Mutating a nanobody against a Deinococcus DUF3293 protein

The starting design was a 115-residue nanobody, modelled with all three of its binding loops (CDR1, CDR2 and CDR3) and part of its framework against the target, a DUF3293 domain-containing protein from Deinococcus. Every structure and binding effect described here was computed, and none was measured.

Target sequence: MTRRGPGPGPAPHRDPRHGDPLHGDPLRHAFLTTRYGTAAEPAWLSGRPGPGPGWAAGRWGIVTAWNPAGQQADSSSNAARQAELERRLRSLGRPFFPGHNGEGEWQEPTFIVRGLGPAELAGLGGDFGQAAVLHGSGTRAALLWLDGSQVTGAERRWLVSEPPQPA

Starting design: EVQLVESGGGLVQTGDSLRLSCAASGSTFSFYLMAWFRQAPGKQRELVARVNLFGSTLYADFAKVRFTISRDTAKQTVYLQMSSLRPEDTAVYYCAVYDGGETYWGQGTQVTVSS

Backbone model:
């Protein structure tokens, strides 16, 4: 179980980063339902275990610089941030490759990184303004919610190669 | 049930402007992404622009200069401001929303740009 970082804040409350208080939490819903991975090896979060994608061996993380939380961004600034994230990943010397969250015209580019621990991944996501990052070991995944580089919450799921059934 | 209602289409002249609106209802969530697509006669439907919860946008190349997408998250409404319209912009324009797992489509609104 991923723990919160140093100095946990007050009890969670509704704030704009987590969506409209009257209509639920659309960002959480999006992160929990989207397709992760690559076109060749897609994956989803599930409450039940199942076969996972081949890229999800050992420790892995999914991170992006696209669409920082709480900030308006156009496509050119998203591309520049994604290029900077790629440079950071190259300097780490760990294997990584491009992926996407979502499908079709809804896709947002990501990087899938091997060999990072959850604190390292959270730091990286926070440097690029991300509201959350996805960390895992094999098919066991944790959606790590961020405030800056600090993990403020975690939701554990299984990473599986088959879309989960609708509720 | 999610329902999308587009408005603002019509017949205009080359060089005119139009503003399309699309209101979404029937969801317990605000949508992560809202978008406009278009489909001209005999062509495939194509993305025009999309905007996320925080106002971050992505435009098709043909739209980058002349079109502006925006949203009002409190009203669950997305807009497309179209300027300097050309006959090749003639199409049915569709509102779409995406919650992270599913896509919902509007019925479409016709935009016709005459020479």
């Amino acid at each position: 179980m991923t723990r919160r970082g140093p100095g946990p804040g007050p009890a969670p409350h509704r704030d704009p980063r987590h969506g409209d208080p009257l209509h639920g939490d659309p960002l959480r819903h999006a992160f929990l339902t989207t397709r992760y991975g690559t076109a060749a090896e897609p994956a989803w979060l599930s409450g039940r275990p199942g076969p996972g994608p081949g890229w999800a061996a050992g420790r892995w993380g999914i991170v992006t610089a696209w669409n920082p939380a709480g900030q308006q961004a156009d496509s050119s600034s998203n591309a520049a941030r994604q290029a900077e994230l790629e440079r950071r990943l190259r300097s780490l010397g760990r294997p990584f490759f491009p992926g996407h969250n979502g499908e079709g015209e809804w896709q947002e580019p990501t990087f899938i990184v091997r060999g990072l621990g959850p604190a390292e991944l959270a730091g990286l996501g926070g440097d690029f303004g991300q509201a959350a990052v996805l960390h895992g070991s094999g098919t066991r995944a944790a959606l790590l919610w961020l405030d800056g580089s600090q993990v403020t919450g975690a939701e554990r799921r299984w990473l599986v190669s088959e879309p989960p059934q609708p509720a | 049930e999610v329902q999308l209602v587009e408005s603002g289409g019509g017949l205009v002249q080359t060089g005119d402007s139009l503003r399309l609106s699309c209101a979404a209802s029937g969801s317990t969530f605000s949508f992560y992404l809202m978008a406009w697509f278009r489909q001209a006669p005999g062509k495939q439907r194509e993305l025009v622009a999309r905007v996320n919860l925080f106002g971050s946008t992505l435009y098709a190349d043909f739209a980058k200069v002349r079109f502006t997408i925006s949203r009002d998250t409190a009203k669950q409404t997305v807009y497309l401001q179209m300027s300097s319209l050309r006959p090749e912009d003639t199409a049915v324009y569709y509102c779409a929303v995406y919650d992270g797992g599913e896509t919902y489509w509007g019925q479409g609104t016709q935009v016709t740009v005459s020479s």

Residues are numbered sequentially along each chain, without an antibody numbering scheme. In CDR1, T28, F29, S30 and Y32 lay along the target's stretch from H23 to A30, with Y32 also reaching target E108. CDR2 met target P26, L27 and the region from N67 to A73, while CDR3 touched target H29, T33 and T34. Target W106 sat among binder L33, A35, R50, A96, Y98 and T103, and target E105 rested against framework residues F37 and L47. Each round mutated the best design so far, called the working design, and was judged against it.

Round 1 combined F to H at position 29 with A to W at position 96, and the pair underperformed in silico. Binder F29 had rested against target G24 and H29, with a backbone hydrogen bond to H23, while binder A96 had touched target W106. The variant could not be placed reliably. A more polar ring at 29 or crowding at 96 could have been responsible, and neither mutation was kept.

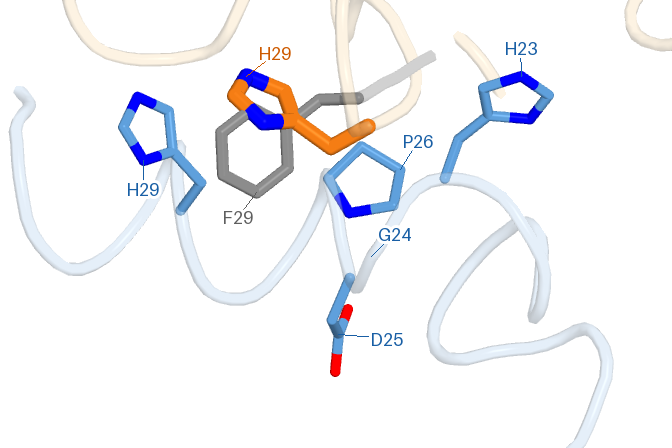
F to H at position 29 is laid onto the earlier pose, with the old side chain gray, the new one orange, and target H23, G24, D25, P26 and H29 blue. These views use one predicted model apiece and draw its polar contacts as dashes; the description keeps to bonds found in a majority of the models.

Round 2, G to S at position 101, scored far below the working design and was dropped. The backbone of this CDR3 glycine had hydrogen-bonded to target T33, and the serine variant gave no dependable pose. Glycine can adopt backbone angles that strain other residues, so serine may have distorted the loop.

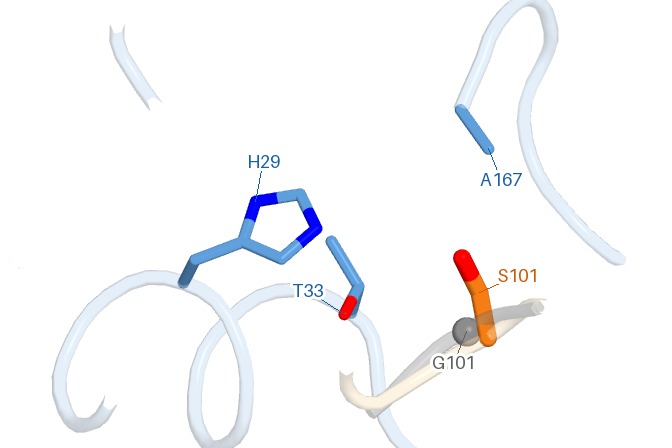
G to S at position 101 is shown with target H29, T33 and A167.

In round 3, L to N at position 33 and L to V at position 53 were together computed to be strongly unfavorable. The leucines had covered target W106 and target P26 and L27, respectively. The variant's placement was uncertain, but a polar amide and a shorter side chain plausibly offered less to those hydrophobic surfaces. Both leucines stayed.

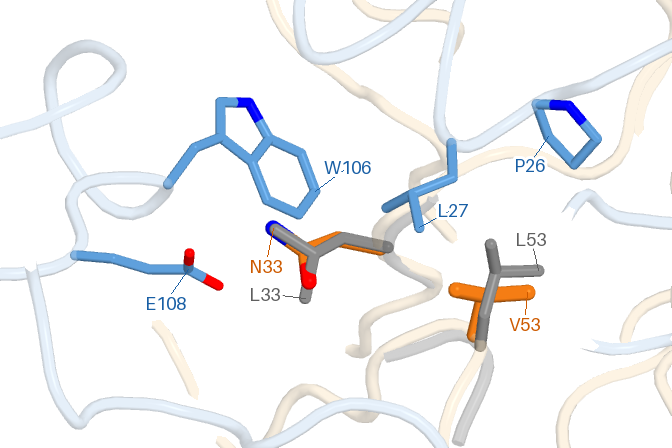
L to N at position 33 and L to V at position 53 are laid onto the earlier pose beside target P26, L27, W106 and E108.

Round 4 tried D to Y at position 99, which was predicted to be highly damaging. The CDR3 aspartate had leaned on target H29 and hydrogen-bonded to it. No trustworthy pose emerged with tyrosine, whose ring may have been too large for this site, and the aspartate remained.

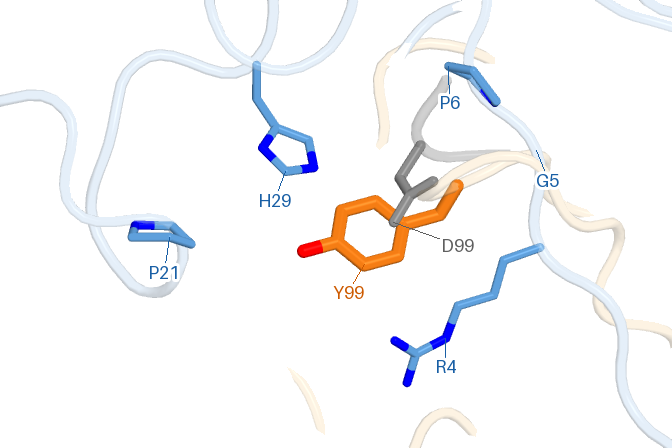
D to Y at position 99 is shown with target R4, G5, P6, P21 and H29.

Round 5, S to G at position 30, scored far above the working design. The CDR1 serine had sat against target P26, which glycine only grazed, so the contacts did not explain the gain. Extra backbone freedom may have let the loop settle more comfortably. G30 was carried forward.

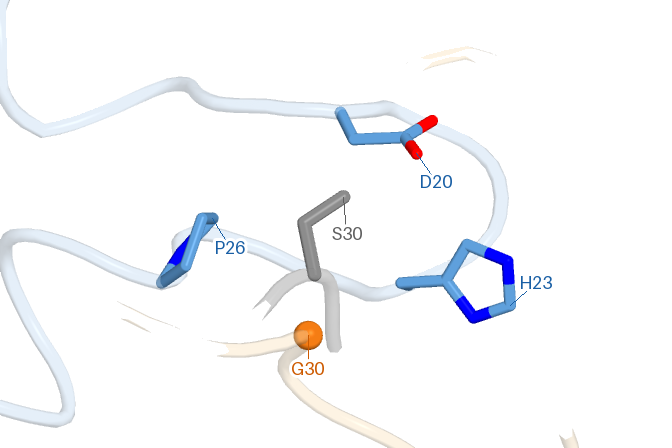
S to G at position 30 is shown with target D20, H23 and P26.

With T to P at position 57, round 6 outperformed the working design in silico. The CDR2 threonine had shared a backbone hydrogen bond with target A73, whereas proline only brushed A73 and D74. Proline restricts the backbone, and a stiffer loop perhaps outweighed the lost bond. P57 joined G30 in the working design.

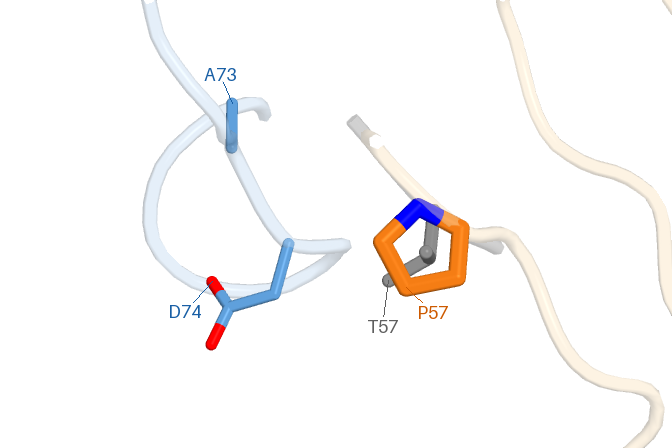
T to P at position 57 is shown with target A73 and D74.

Round 7 changed F to L at position 31 and was predicted to be deleterious. Both side chains made only glancing contact with target P26, yet the nanobody shifted on the target. The phenylalanine may have supported the shape of CDR1, and it was retained.

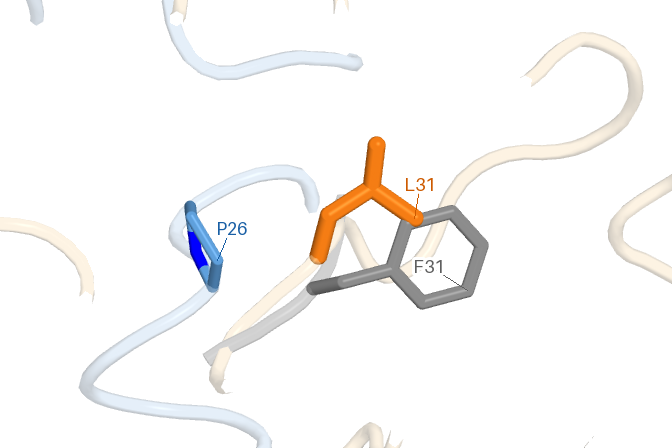
F to L at position 31 is shown with target P26.

Round 8 paired L to F at position 33 with Y to R at position 98, a combination predicted to be beneficial. Binder F33 kept the leucine's contact with target W106 and also reached E108. Binder R98 lay against W106 as tyrosine had, and added a salt bridge to target E103. Elsewhere, binder F54 regained contact with target L27, while binder S56 and D99 lost their packing against target Q72 and H29, respectively, and binder G101 lost its bond to target T33. The broader ring, the complementary charge or both could have helped, and both mutations were adopted.

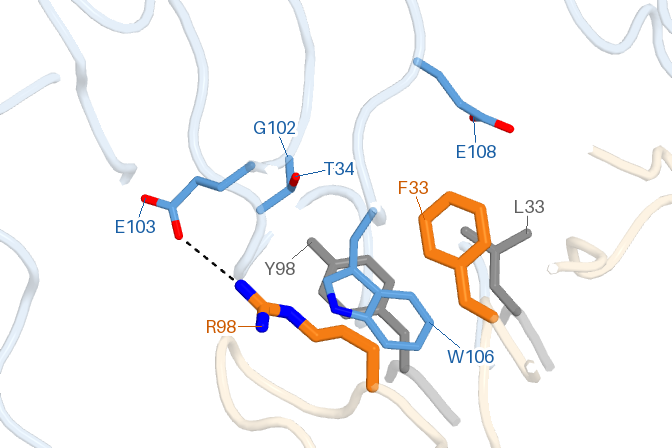
Y to R at position 98 and L to F at position 33 are shown with target T34, G102, E103, W106 and E108.

In round 9, Y to F at position 32 with F to Y at position 33 scored below the working design. Binder F32 still touched target L27 and A30 but lost both packing and a hydrogen bond with E108. Binder Y33 kept its contacts with target W106 and E108 and gained a bond to the latter. In effect a hydroxyl moved one position along, and the new bond apparently did not make up for the change. The pair was discarded.

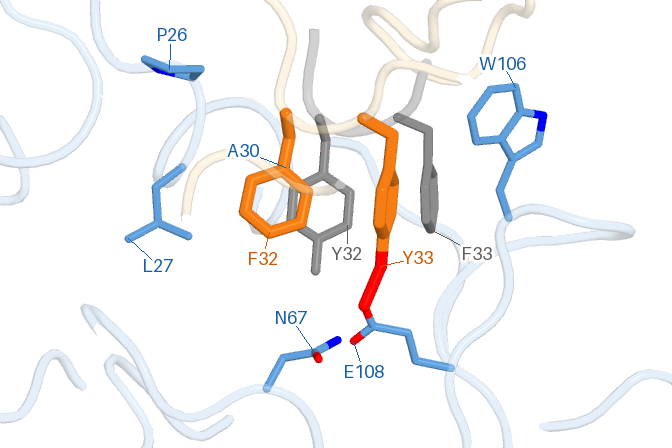
Y to F at position 32 and F to Y at position 33 are shown with target P26, L27, A30, N67, W106 and E108.

Round 10 brought R to H at position 50 and R to Y at position 98, and greatly underperformed in silico. Binder R50 had hydrogen-bonded to the target backbone at E105 and Q107; the shorter histidine kept only the E105 bond and touched W106. Binder Y98 stayed against W106 without the salt bridge to target E103. CDR3 recovered contacts with target H29, T33 and T34, but these seemingly could not offset the loss of one or both arginines, which stayed in the working design.

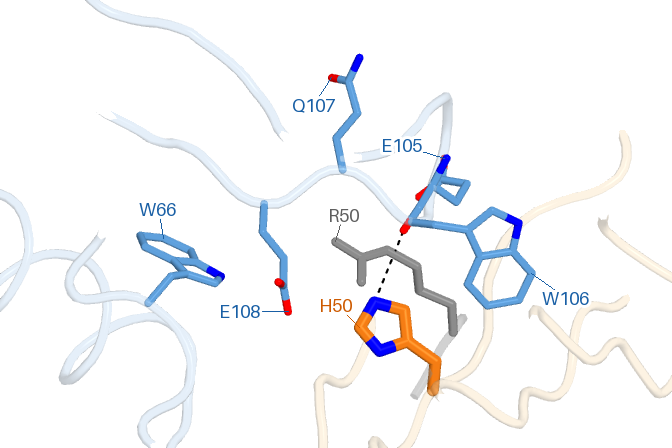
R to H at position 50 is shown with target W66, E105, W106, Q107 and E108.

Round 11, R to G at position 50, was computed to be very unfavorable and was rejected. Glycine had no side chain to reach the backbone of target E105 and Q107, and the variant found no convincing pose. This single mutation suggested that the arginine mattered in its own right.

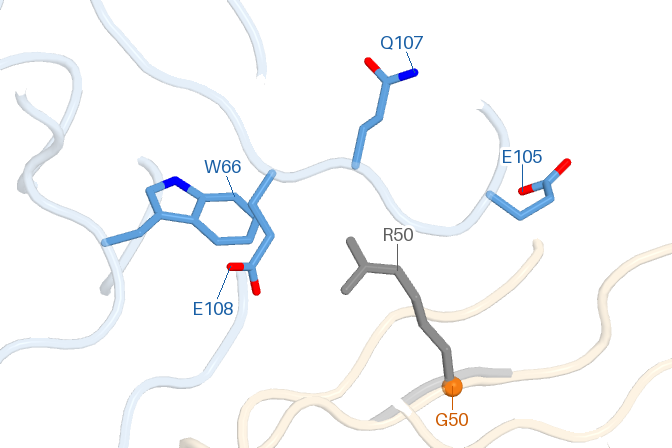
R to G at position 50 is laid onto the earlier pose beside target W66, E105, Q107 and E108.

In round 12, A to L at position 96 scored far below the working design. Leucine still touched target W106, but the nanobody moved. Binder F37 lost its packing against target E105, binder R98 its salt bridge to E103, and binder D99 its hydrogen bond to H29. The extra bulk probably acted as a wedge, and alanine was kept.

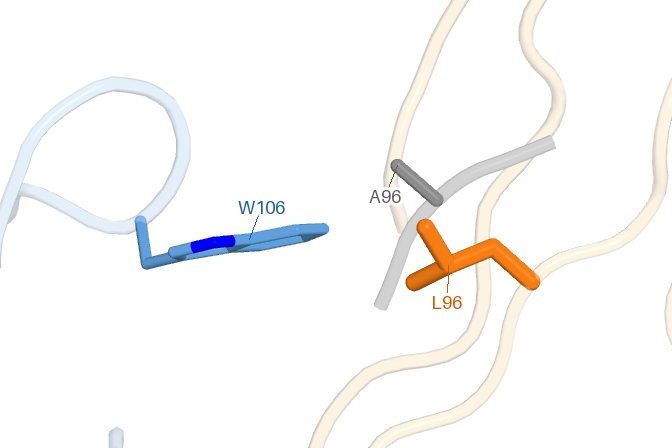
A to L at position 96 is shown with target W106.

Round 13 made A to W at position 96 on its own, which was predicted to be severely deleterious. Alanine's contact with target W106 gave way to an unresolved placement, again consistent with too little room. The mutation was set aside.

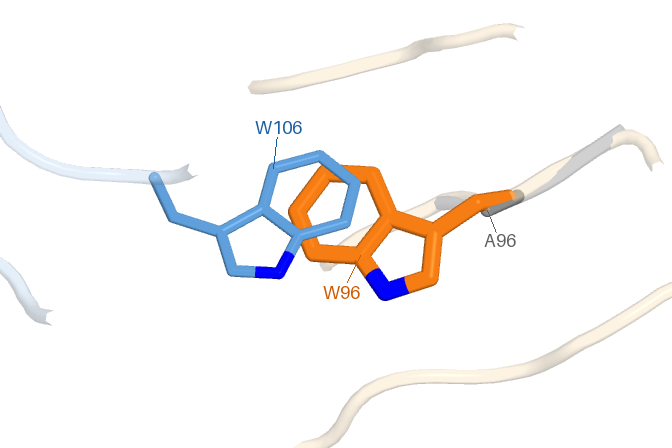
A to W at position 96 is laid onto the earlier pose beside target W106.

For round 14, D to E at position 99 was predicted to be about neutral. Glutamate only skimmed target H29, losing the aspartate's hydrogen bond. That bond therefore looked dispensable, and tyrosine's earlier cost more likely came from bulk or lost charge. The working design kept D99.

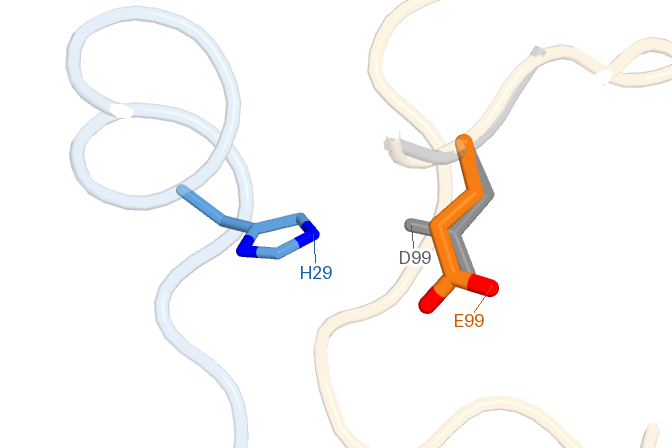
D to E at position 99 is shown with target H29.

Round 15, A to Q at position 96, underperformed by a wide margin in silico and was not kept. Where alanine had fitted against target W106, glutamine yielded no reliable arrangement. Aliphatic, aromatic and polar replacements had all fared poorly, pointing to size as the shared problem.

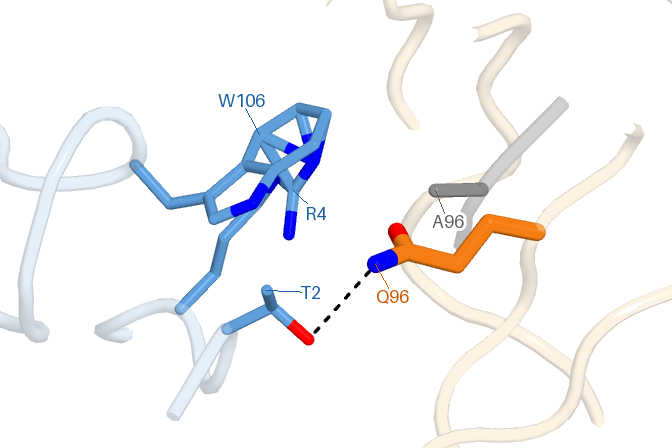
A to Q at position 96 is shown with target T2, R4 and W106.

Round 16 joined F to M at position 33 with L to F at position 53, and the result was computed to be unfavorable. Methionine preserved the contacts with target W106 and E108, while binder F53 held target P26 but lost L27. Either that loss or trading a flat ring for a flexible chain at 33 could have been the cost. Neither mutation went forward.

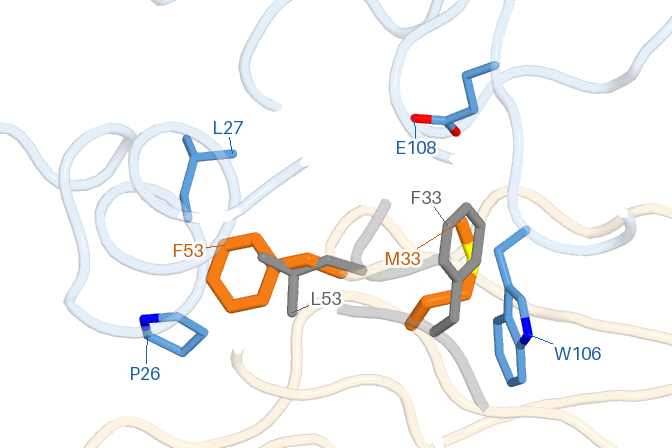
F to M at position 33 and L to F at position 53 are shown with target P26, L27, W106 and E108.

Round 17 changed R to E at position 98 and was predicted to be strongly damaging. Glutamate still lay against target W106, but the salt bridge to target E103 disappeared. Placing one negative charge near another probably turned attraction into repulsion, and R98 stayed.

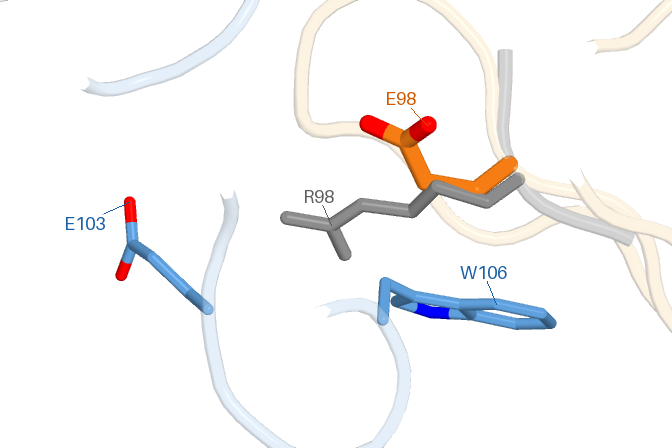
R to E at position 98 is shown with target E103 and W106.

The best design overall came from round 8 and scored far above the start, with a confidently predicted interface. It carried S to G at position 30, L to F at position 33, T to P at position 57 and Y to R at position 98.

Final design: EVQLVESGGGLVQTGDSLRLSCAASGSTFGFYFMAWFRQAPGKQRELVARVNLFGSPLYADFAKVRFTISRDTAKQTVYLQMSSLRPEDTAVYYCAVRDGGETYWGQGTQVTVSS

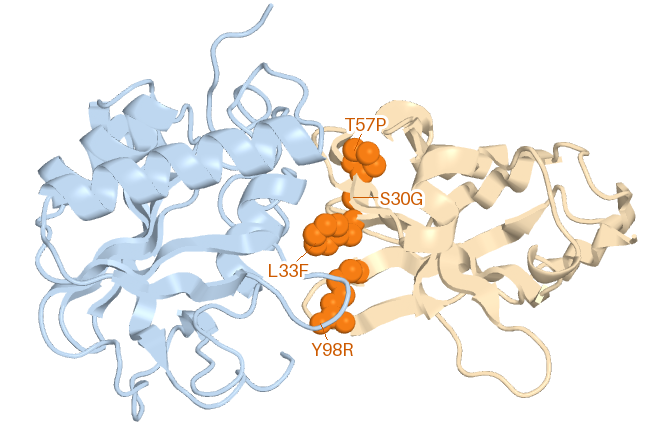
The whole final complex is shown with the target pale blue, the binder pale orange, and the side chains that differ from the start as orange spheres.

The predictions favored a binder that fitted closely around target W106, using F33, A35, F37, A96, R98 and T103. Position 96 was best left small, and position 33 suited a hydrophobic ring, although F33 was only ever gained together with R98. Around that tryptophan, the target's acidic stretch favored arginine at binder position 50, for the backbone of E105 and Q107, and at 98, for the charge of E103. Binder Y32 and N52 hydrogen-bonded to target E108, and binder L53 and F54 covered target L27. Tyrosine at 32 and leucine at 53 looked worth keeping, though each was changed only as part of a pair.

Toward the edges, the predictions favored glycine at 30 and 101, phenylalanine at 31 and proline at 57, whose backbone bonded to target S75 in the final model; these preferences may reflect loop shape. Either acidic residue served at 99. The changes they argued against most clearly were added bulk at 96, a side chain at 101, tyrosine at 99, removal of the arginine at 50 and a negative charge at 98.